# Editing a minibinder against SETD9

The target is human SET domain-containing protein 9 (SETD9). Its binding site is a largely helical surface with both hydrophobic and polar side chains.

Target sequence: MPGRLLRGLWQRWRRYKYRFVPWIALNLSHNPRTLRYVPEESKDKVISDEDVLGTLLKVFQALFLNDFNKQSEILSMLPESVKSKYQDLLAVEHQGVKLLENRHQQQSTFKPEEILYKTLGFSVAQATSSLISAGKGVFVTKGLVPKGAVVSMYPGTVYQKYEPIFFQSIGNPFIFRCLDGVLIDGNDKGISKVVYRSCNGRDRLGPLKMSDSTWLTSEIHNPLAVGQYVNNCSNDRAANVCYQEFDVPAVFPIELKQYLPNIAYSYDKQSPLRCVVLVALRDINQGEELFSNYYTIVS

Starting 84-residue minibinder: SKVRVTIEGSDPEKVREIVDRAVEIAEELGGEVVIRIEITGDKLKVYIVVEGLSEEDAKRLAEEIRKIAEELGVKVEVKIKPEK

A model of the two together, with the target as the first chain:
Amino acid sequence: MPGRLLRGLWQRWRRYKYRFVPWIALNLSHNPRTLRYVPEESKDKVISDEDVLGTLLKVFQALFLNDFNKQSEILSMLPESVKSKYQDLLAVEHQGVKLLENRHQQQSTFKPEEILYKTLGFSVAQATSSLISAGKGVFVTKGLVPKGAVVSMYPGTVYQKYEPIFFQSIGNPFIFRCLDGVLIDGNDKGISKVVYRSCNGRDRLGPLKMSDSTWLTSEIHNPLAVGQYVNNCSNDRAANVCYQEFDVPAVFPIELKQYLPNIAYSYDKQSPLRCVVLVALRDINQGEELFSNYYTIVS
Amino acid sequence: SKVRVTIEGSDPEKVREIVDRAVEIAEELGGEVVIRIEITGDKLKVYIVVEGLSEEDAKRLAEEIRKIAEELGVKVEVKIKPEK
């Protein structure tokens, strides 16, 4: 490569071409070209889709109930079949002004990470990585993570394999490529952040959110939605989590969708929403940093 | 006031720079930003809508975007509409 200037221009050209190349051509299963991907042999699932779904529903239900006073407006807009699940709590909430004055039925205001601990027996959070130059990482902050537990989710805007990912891909280390070519842009800054929020606003039904946008902020409501900061394993740091792909089923409770940290770029909804969870490969002790095994095709 | 921005160009670094700056200013002013990115032929088109700005702030945003676009030689269209 001639000179530093020409190398810089060549790098810009490489990034530029991916913005104008149709994603169908780049998403062919025979030619992976994402910043993060896992090998085909990693498609073996550690736990069943039913176990993933059960864990997510358990956590999201607990988060929903923890903030129930704020949820009653959302429930009033939903079908009776949904509202009937909460009829006893809605009755108490309608009397809540008097009960709140008496301090008898005060709404619990636990932090989301406390709800995670109460629900799964452990909590995770992002912090400065134990790797000197890695920036942020994700740690087990409380409790013990058992092997096979869902420990985190990879947040971001979801692009189908035929959708182009425009200049959001330039200099973006948080793009995750699924085995079938679906992409998740987990970048919480810049244009990626605004695109996610635009899609969230597009799909919103009044006060009802169809995805979680708080992973983009300093005050996240779904404490699992930190997976984009899980660092890659190395010679000195063996992987203790793996990625597992999960399609959100059509029967997913509508009132709990507000905690899904993923949203589709296209609104046509012909495909189920793809999520990616991180699953523990072994027991993980309090204080340990999470490390996964992924490869980077372009730097 | 509502500011509508359409950016069209074939140089992705210059288009990205205008988009990044527009988003930055809009958020500093407290505006609510909506963005959509498309390809038309061999050119990028970016649609930005910023809502919730005062008339004064909307004019400031429009002036900054036009200034940056002129400096970079990128085609932009900026319209300011009062909110009803």
């Amino acid at each position: 490569m001639p000179g530093r200037l020409l190398r810089g221009l060549w790098q810009r050209w490489r990034r530029y071409k991916y913005r104008f190349v149709p994603w169908i051509a780049l998403n062919l299963s025979h030619n992976p070209r994402t910043l993060r991907y896992v090998p085909e042999e990693s498609k073996d699932k550690v736990i069943s889709d039913e176990d993933v779904l059960g864990t997510l529903l358990k956590v999201f239900q607990a988060l929903f109930l923890n903030d129930f006073n704020k949820q009653s407006e959302i429930l009033s807009m939903l079908p009776e079949s949904v509202k009937s699940k909460y009829q006893d709590l809605l009755a108490v909430e309608h009397q809540g002004v008097k009960l709140l004055e008496n301090r008898h039925q005060q709404q619990s205001t636990f932090k989301p990470e406390e709800i995670l601990y109460k629900t799964l027996g452990f909590s995770v959070a992002q912090a400065t990585s134990s790797l000197i130059s890695a920036g942020k990482g994700v740690f087990v902050t409380k409790g013990l993570v058992p092997k096979g537990a869902v420990v985190s989710m990879y947040p971001g805007t979801v692009y189908q394999k035929y959708e182009p990912i425009f200049f959001q891909s330039i200099g973006n280390p948080f793009i995750f490529r699924c085995l079938d070519g679906v992409l998740i842009d987990g970048n919480d800054k810049g244009i990626s952040k605004v695109v996610y929020r635009s899609c969230n606003g597009r799909d919103r039904l009044g006060p009802l959110k169809m995805s979680d946008s708080t992973w983009l902020t300093s005050e996240i409501h779904n404490p699992l939605a930190v997976g984009q900061y899980v660092n890659n394993c190395s010679n000195d740091r063996a992987a203790n989590v793996c990625y597992q792909e999960f399609d959100v089923p059509a029967v997913f409770p509508i009132e709990l969708k507000q905690y899904l940290p993923n949203i589709a770029y296209s609104y046509d909804k012909q495909s189920p929403l793809r999520c990616v969870v991180l699953v523990a490969l072994r027991d993980i002790n309090q204080g340990e940093e999470l490390f996964s095994n992924y490869y980077t095709i372009v730097s | 006031s509502k500011v509508r921005v359409t950016i069209e160009g074939s140089d992705p670094e210059k288009v990205r720079e205008i988009v990044d700056r527009a988003v930055e200013i809009a958020e500093e002013l407290g505006g609510e930003v909506v963005i959509r990115i498309e390809i038309t032929g061999d050119k990028l088109k970016v649609y930005i809508v910023v809502e919730g700005l005062s008339e004064e702030d909307a004019k400031r945003l429009a002036e900054e975007i036009r200034k940056i676009a002129e400096e970079l030689g990128v085609k932009v269209e900026v319209k300011i509409k009062p909110e009803k």

All structures and binding effects here are computed predictions, not experimental findings. Each candidate edits the baseline, meaning the best binder so far. Residues belong to the binder unless attributed to the target.

## Candidate 1

The edits are aspartate 11 to leucine, isoleucine 35 to lysine, arginine 36 to tyrosine and isoleucine 37 to aspartate. Loop residue Asp11 has no steady contact, while the others hold strand 2 against target Phe166, Phe167, Val194, Val195, Ser198 and Tyr265. Could these edits weaken the interaction?

Prediction: Unlikely; it should stay similar, so the baseline stands. The binder shifts, and Tyr36 takes over Ile35's packing and its backbone hydrogen bond to target Ser198. This may offset replacing two hydrophobic side chains with charged ones.

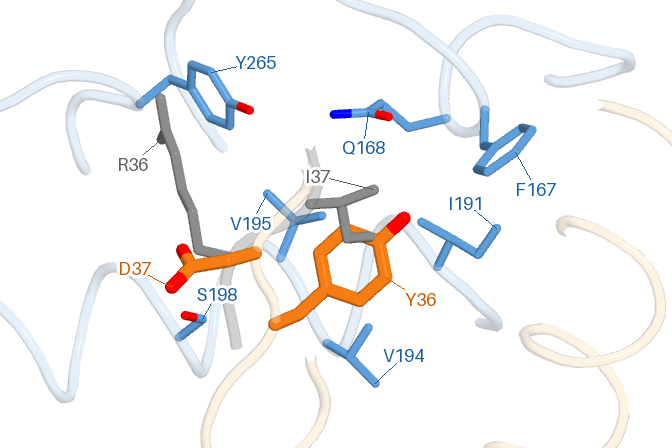
Arginine 36 to tyrosine and isoleucine 37 to aspartate near target Val194 and Ser198, with old side chains gray, new ones orange and target residues blue. These views use one predicted model apiece and draw its polar contacts as dashes; some don't hold up in repeat predictions, and the text doesn't count them.

## Candidate 2

Helix 1 changes valine 15 to isoleucine and arginine 16 to leucine, both facing target Phe167. Strand 2 changes arginine 36 to valine and isoleucine 37 to valine, both beside target Tyr265. Would these edits raise or lower binding?

Prediction: Lower it sharply, most likely. The binder cannot be placed reliably, so contacts cannot show which edit is responsible.

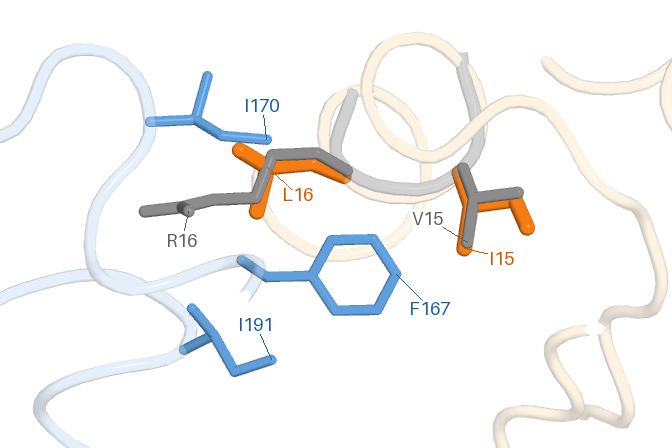
Arginine 16 to leucine and valine 15 to isoleucine near target Phe167, with the old binder overlaid on the new pose.

## Candidate 3

The edits are isoleucine 39 to leucine, threonine 40 to serine, lysine 43 to arginine and leucine 44 to tryptophan. Ile39 in strand 2 touches target Phe166, and Leu44 in strand 3 touches target Phe166 and Phe167; the two loop residues lack steady contacts. Should this count as a gain-of-binding variant?

Prediction: Yes, it gains predicted binding and becomes the baseline. Trp44 covers target Pro164 and both phenylalanines, while Leu39 only grazes that proline. The broad indole ring plausibly helps, though no edit is tested alone.

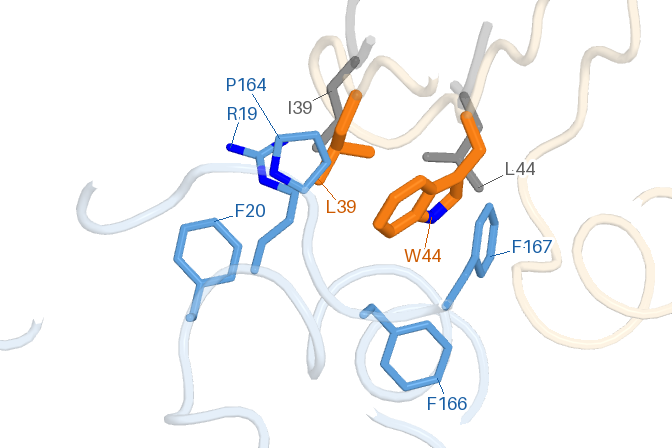
Leucine 44 to tryptophan and isoleucine 39 to leucine near target Pro164, Phe166 and Phe167.

## Candidate 4

In helix 1, Pro12 rests on target Phe166 and Phe167, and Val19 on target Ile191. Val34 in strand 2 brushes target Ser198. Could proline 12 to leucine, valine 19 to isoleucine and valine 34 to tyrosine weaken the interaction?

Prediction: Yes, they likely weaken it. Leu12 adds target Trp23 and Ile19 adds target Phe167, but the binder moves and Arg36 loses target Tyr265. That displacement may outweigh the added packing.

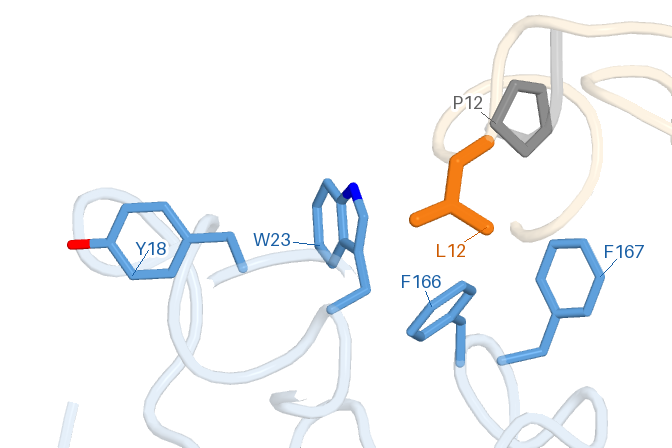
Proline 12 to leucine near target Trp23, Phe166 and Phe167.

## Candidate 5

Proline 12 to leucine and valine 34 to tyrosine return with glutamate 13 to leucine, at a helix 1 position without steady contact. Relative to the baseline, would binding rise or fall?

Prediction: Neither; it would likely stay about the same. Leu12 reaches target Leu26, Leu13 skims target Leu26 and Ile170, and Tyr34 lies against target Ser198. These contacts bring no evident benefit, and the edits are dropped.

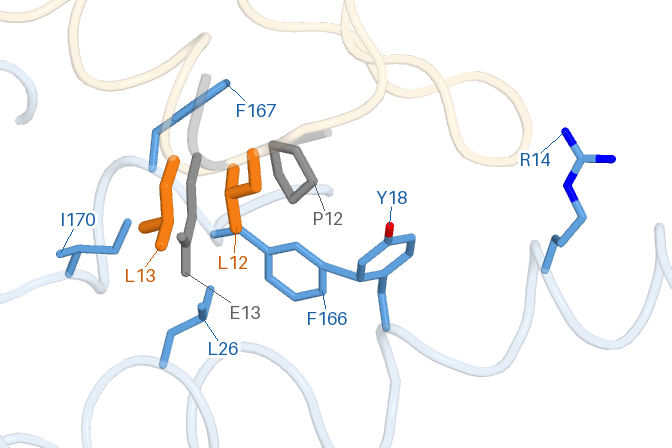
Proline 12 to leucine and glutamate 13 to leucine near target Leu26, Phe166 and Ile170.

## Candidate 6

Val15 sits against target Phe167. Should valine 15 to isoleucine alone be considered a gain-of-binding edit?

Prediction: No, modelled binding is neutral, and the baseline stands. Ile15 meets the same ring, suggesting there is room for an extra carbon but little reward.

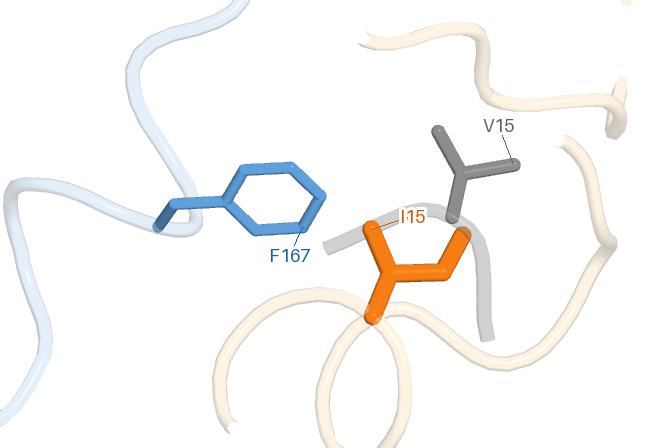
Valine 15 to isoleucine beside target Phe167.

## Candidate 7

Ile37 touches target Phe167 and makes a backbone hydrogen bond to target Tyr265. Could isoleucine 37 to tryptophan weaken the interaction?

Prediction: Yes, it likely weakens it greatly. No dependable bound arrangement emerges. The bulky ring may not fit where strand 2 runs close to the target.

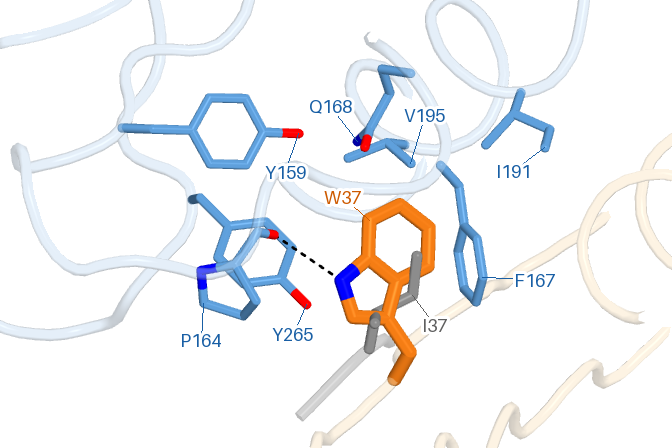
Isoleucine 37 to tryptophan near target Phe167, Val195 and Tyr265.

## Candidate 8

Val34 and Leu39 lightly touch target Ser198 and Pro164, respectively. Would valine 34 to tyrosine with leucine 39 to tyrosine raise or lower binding?

Prediction: Neither; expected binding is similar, so neither edit is kept. Tyr34 meets target Ser198, while Tyr39 leans on target Arg19 and hydrogen bonds to the backbone of target Arg15. Such polar contacts may merely replace those with water.

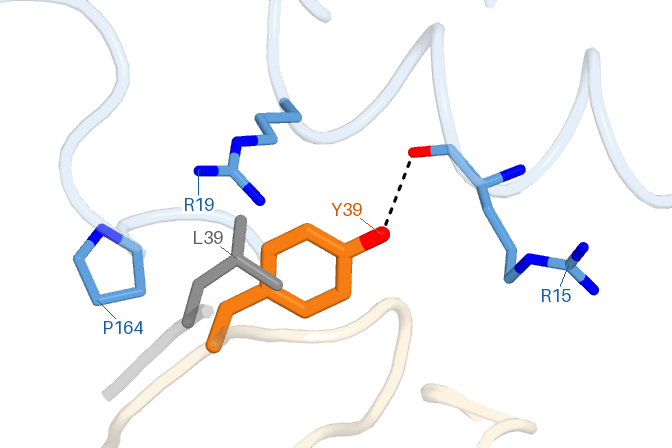
Leucine 39 to tyrosine near target Arg15, Arg19 and Pro164.

## Candidate 9

Glu13 has no steady partner, and Val19 touches target Ile191. Should glutamate 13 to tryptophan with valine 19 to isoleucine count as a gain-of-binding variant?

Prediction: Yes, computed binding improves, and both edits join the baseline. Trp13 lies on target Phe166 and Ile170, Ile19 spans target Phe167 and Ile191, and Asp42 gains a salt bridge to target Arg14. A wider hydrophobic face on helix 1 probably helps, although neither edit can take sole credit.

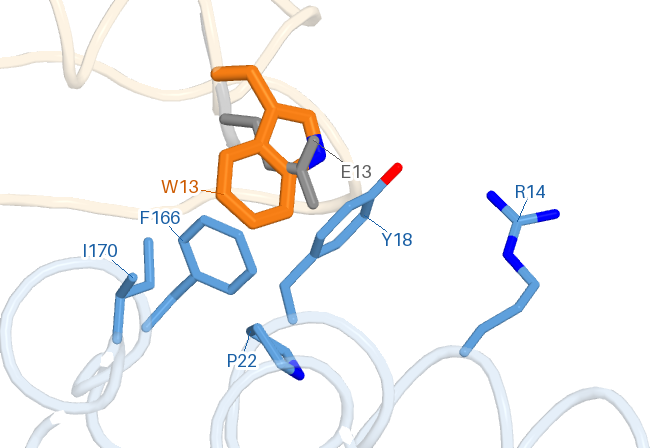
Glutamate 13 to tryptophan near target Phe166 and Ile170.

## Candidate 10

Leu39 still only grazes target Pro164. Could leucine 39 to tyrosine, now alone, weaken the interaction?

Prediction: Yes, it is expected to. Tyr39 settles against target Arg14 and Tyr18, but Asp42 loses its salt bridge and Trp13 leaves target Phe166. The ring may displace more useful contacts in this baseline.

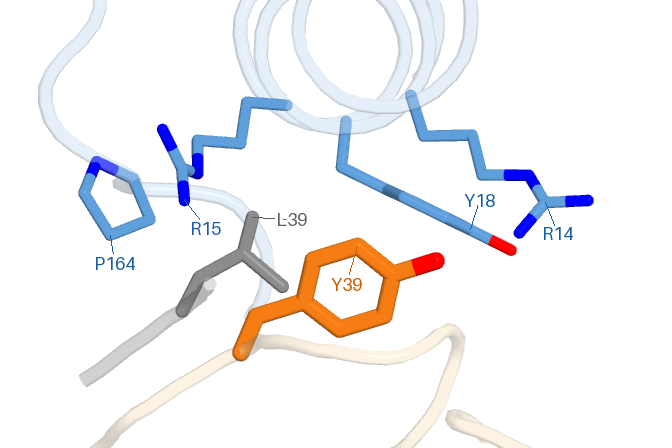
Leucine 39 to tyrosine near target Arg14 and Tyr18.

## Candidate 11

Val15 contacts target Phe167, and loop residue Asp42 pairs with target Arg14. Would valine 15 to tyrosine with aspartate 42 to methionine raise or lower binding?

Prediction: Lower it substantially, most likely. Tyr15 still meets target Phe167, but Arg16 loses that contact, and uncharged Met42 has no steady partner. Crowding, the missing salt bridge or both could be responsible.

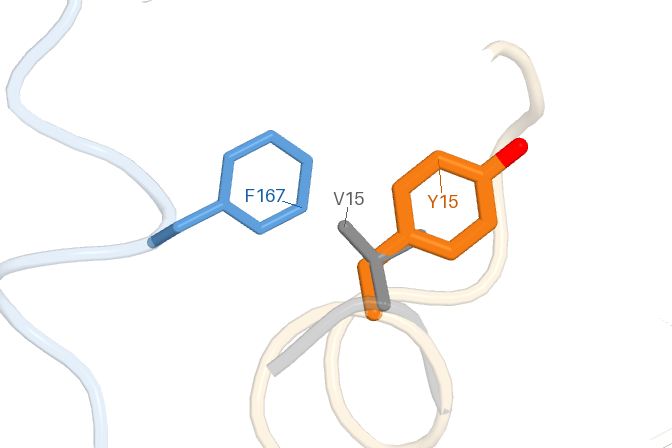
Valine 15 to tyrosine beside target Phe167, with the old binder overlaid on the new pose.

## Candidate 12

Glu38 in strand 2 makes only glancing contact with target Pro164. Should glutamate 38 to arginine be considered a gain-of-binding edit?

Prediction: No, it loses much of its predicted binding. Arg38 finds no steady partner, and helix 1 loses contacts with target Tyr18, Phe166 and Ile170. The charge reversal may be unfavorable, but local contacts do not explain so large an effect.

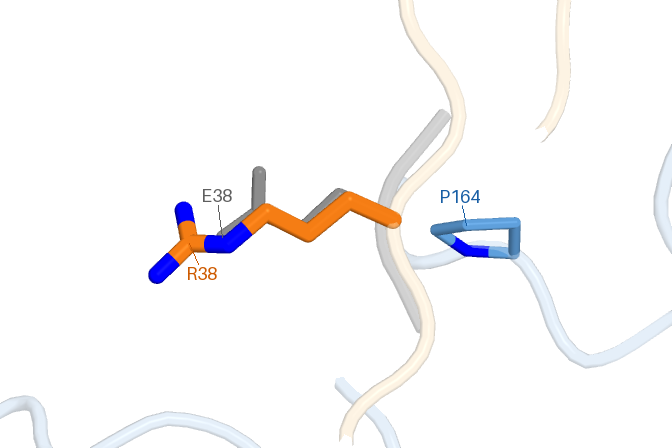
Glutamate 38 to arginine near target Pro164.

## Candidate 13

Val15 touches target Phe167, while Val23 in helix 1 and Leu39 just reach target Val194 and Pro164, respectively. Could valine 15 to isoleucine, valine 23 to isoleucine and leucine 39 to tryptophan weaken the interaction?

Prediction: Unlikely; they should strengthen it, and all three enter the baseline. Ile23 fits against target Ile191 and Val194, Ile15 keeps its partner, and Trp39 brushes target Tyr18. Fuller packing at position 23 is a plausible reason, but that edit is not isolated.

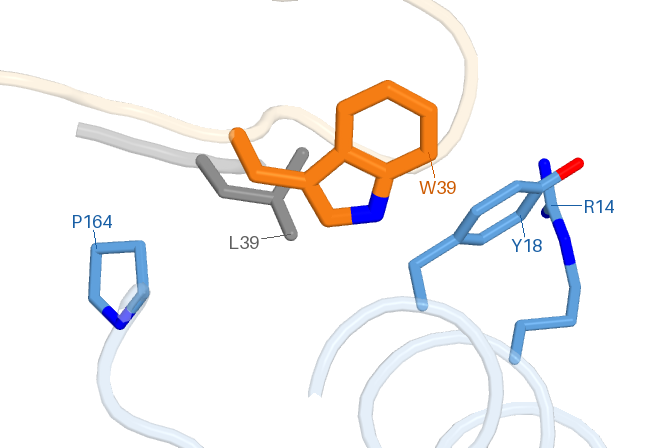
Leucine 39 to tryptophan near target Tyr18 and Pro164.

## Candidate 14

Trp13 rests on target Ile170, while Val34 and Arg36 skim target Ser198 and Tyr265, respectively. Would tryptophan 13 to leucine, valine 34 to tyrosine and arginine 36 to methionine raise or lower binding?

Prediction: Neither; it would likely change little, so the baseline stands. The binder shifts, Leu13 makes only light contact, Met36 has no steady partner and Ile37 loses its backbone hydrogen bond. New contacts may compensate, including Tyr34 on target Arg197 and a salt bridge from Glu27 to target Lys193.

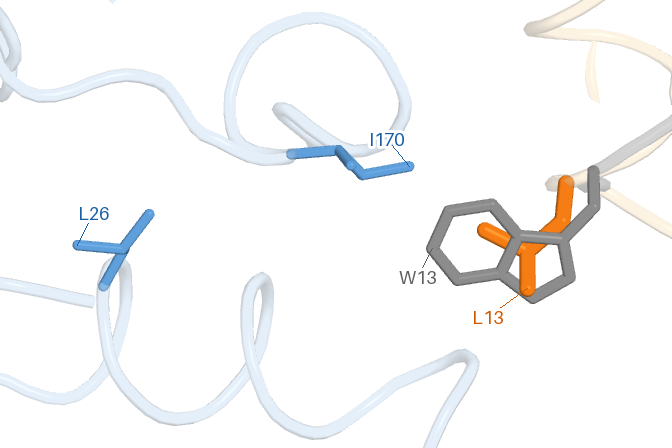
Tryptophan 13 to leucine near target Leu26 and Ile170.

## What SETD9 wants from a binder

Candidate 13 is the best overall, with predicted binding far better than the starting design's. It combines the edits of candidates 3, 9 and 13.

Final sequence: SKVRVTIEGSDPWKIREIIDRAIEIAEELGGEVVIRIEWSGDRWKVYIVVEGLSEEDAKRLAEEIRKIAEELGVKVEVKIKPEK

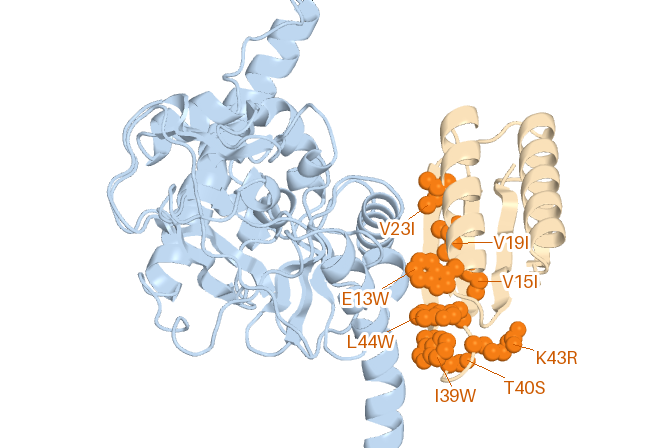
The final complex, with the target pale blue, the binder pale orange and side chains that differ from the start as orange spheres.

The predictions favor hydrophobic cover over two patches. Around target Pro164, Phe166, Phe167 and Ile170, that means broad rings at Trp13 and Trp44, compact side chains at Pro12, Ile15 and Ile37, and Arg16, which also hydrogen bonds to the backbone of target Phe167. Over target Ile191, Val194 and Val195, it means branched aliphatic residues: Ile19, Ile23, Val33 and Ile35. Backbone hydrogen bonds from Ile35 and Ile37 tie strand 2 to target Ser198 and Tyr265.

The predictions disfavor tryptophan at binder position 37, arginine at 38 and, depending on context, tyrosine at 39. Tyrosine at 15 combined with methionine at 42 also fares poorly. Extra contact alone is no guide to predicted binding: tyrosine at 34 repeatedly adds packing, yet appears in no improved candidate.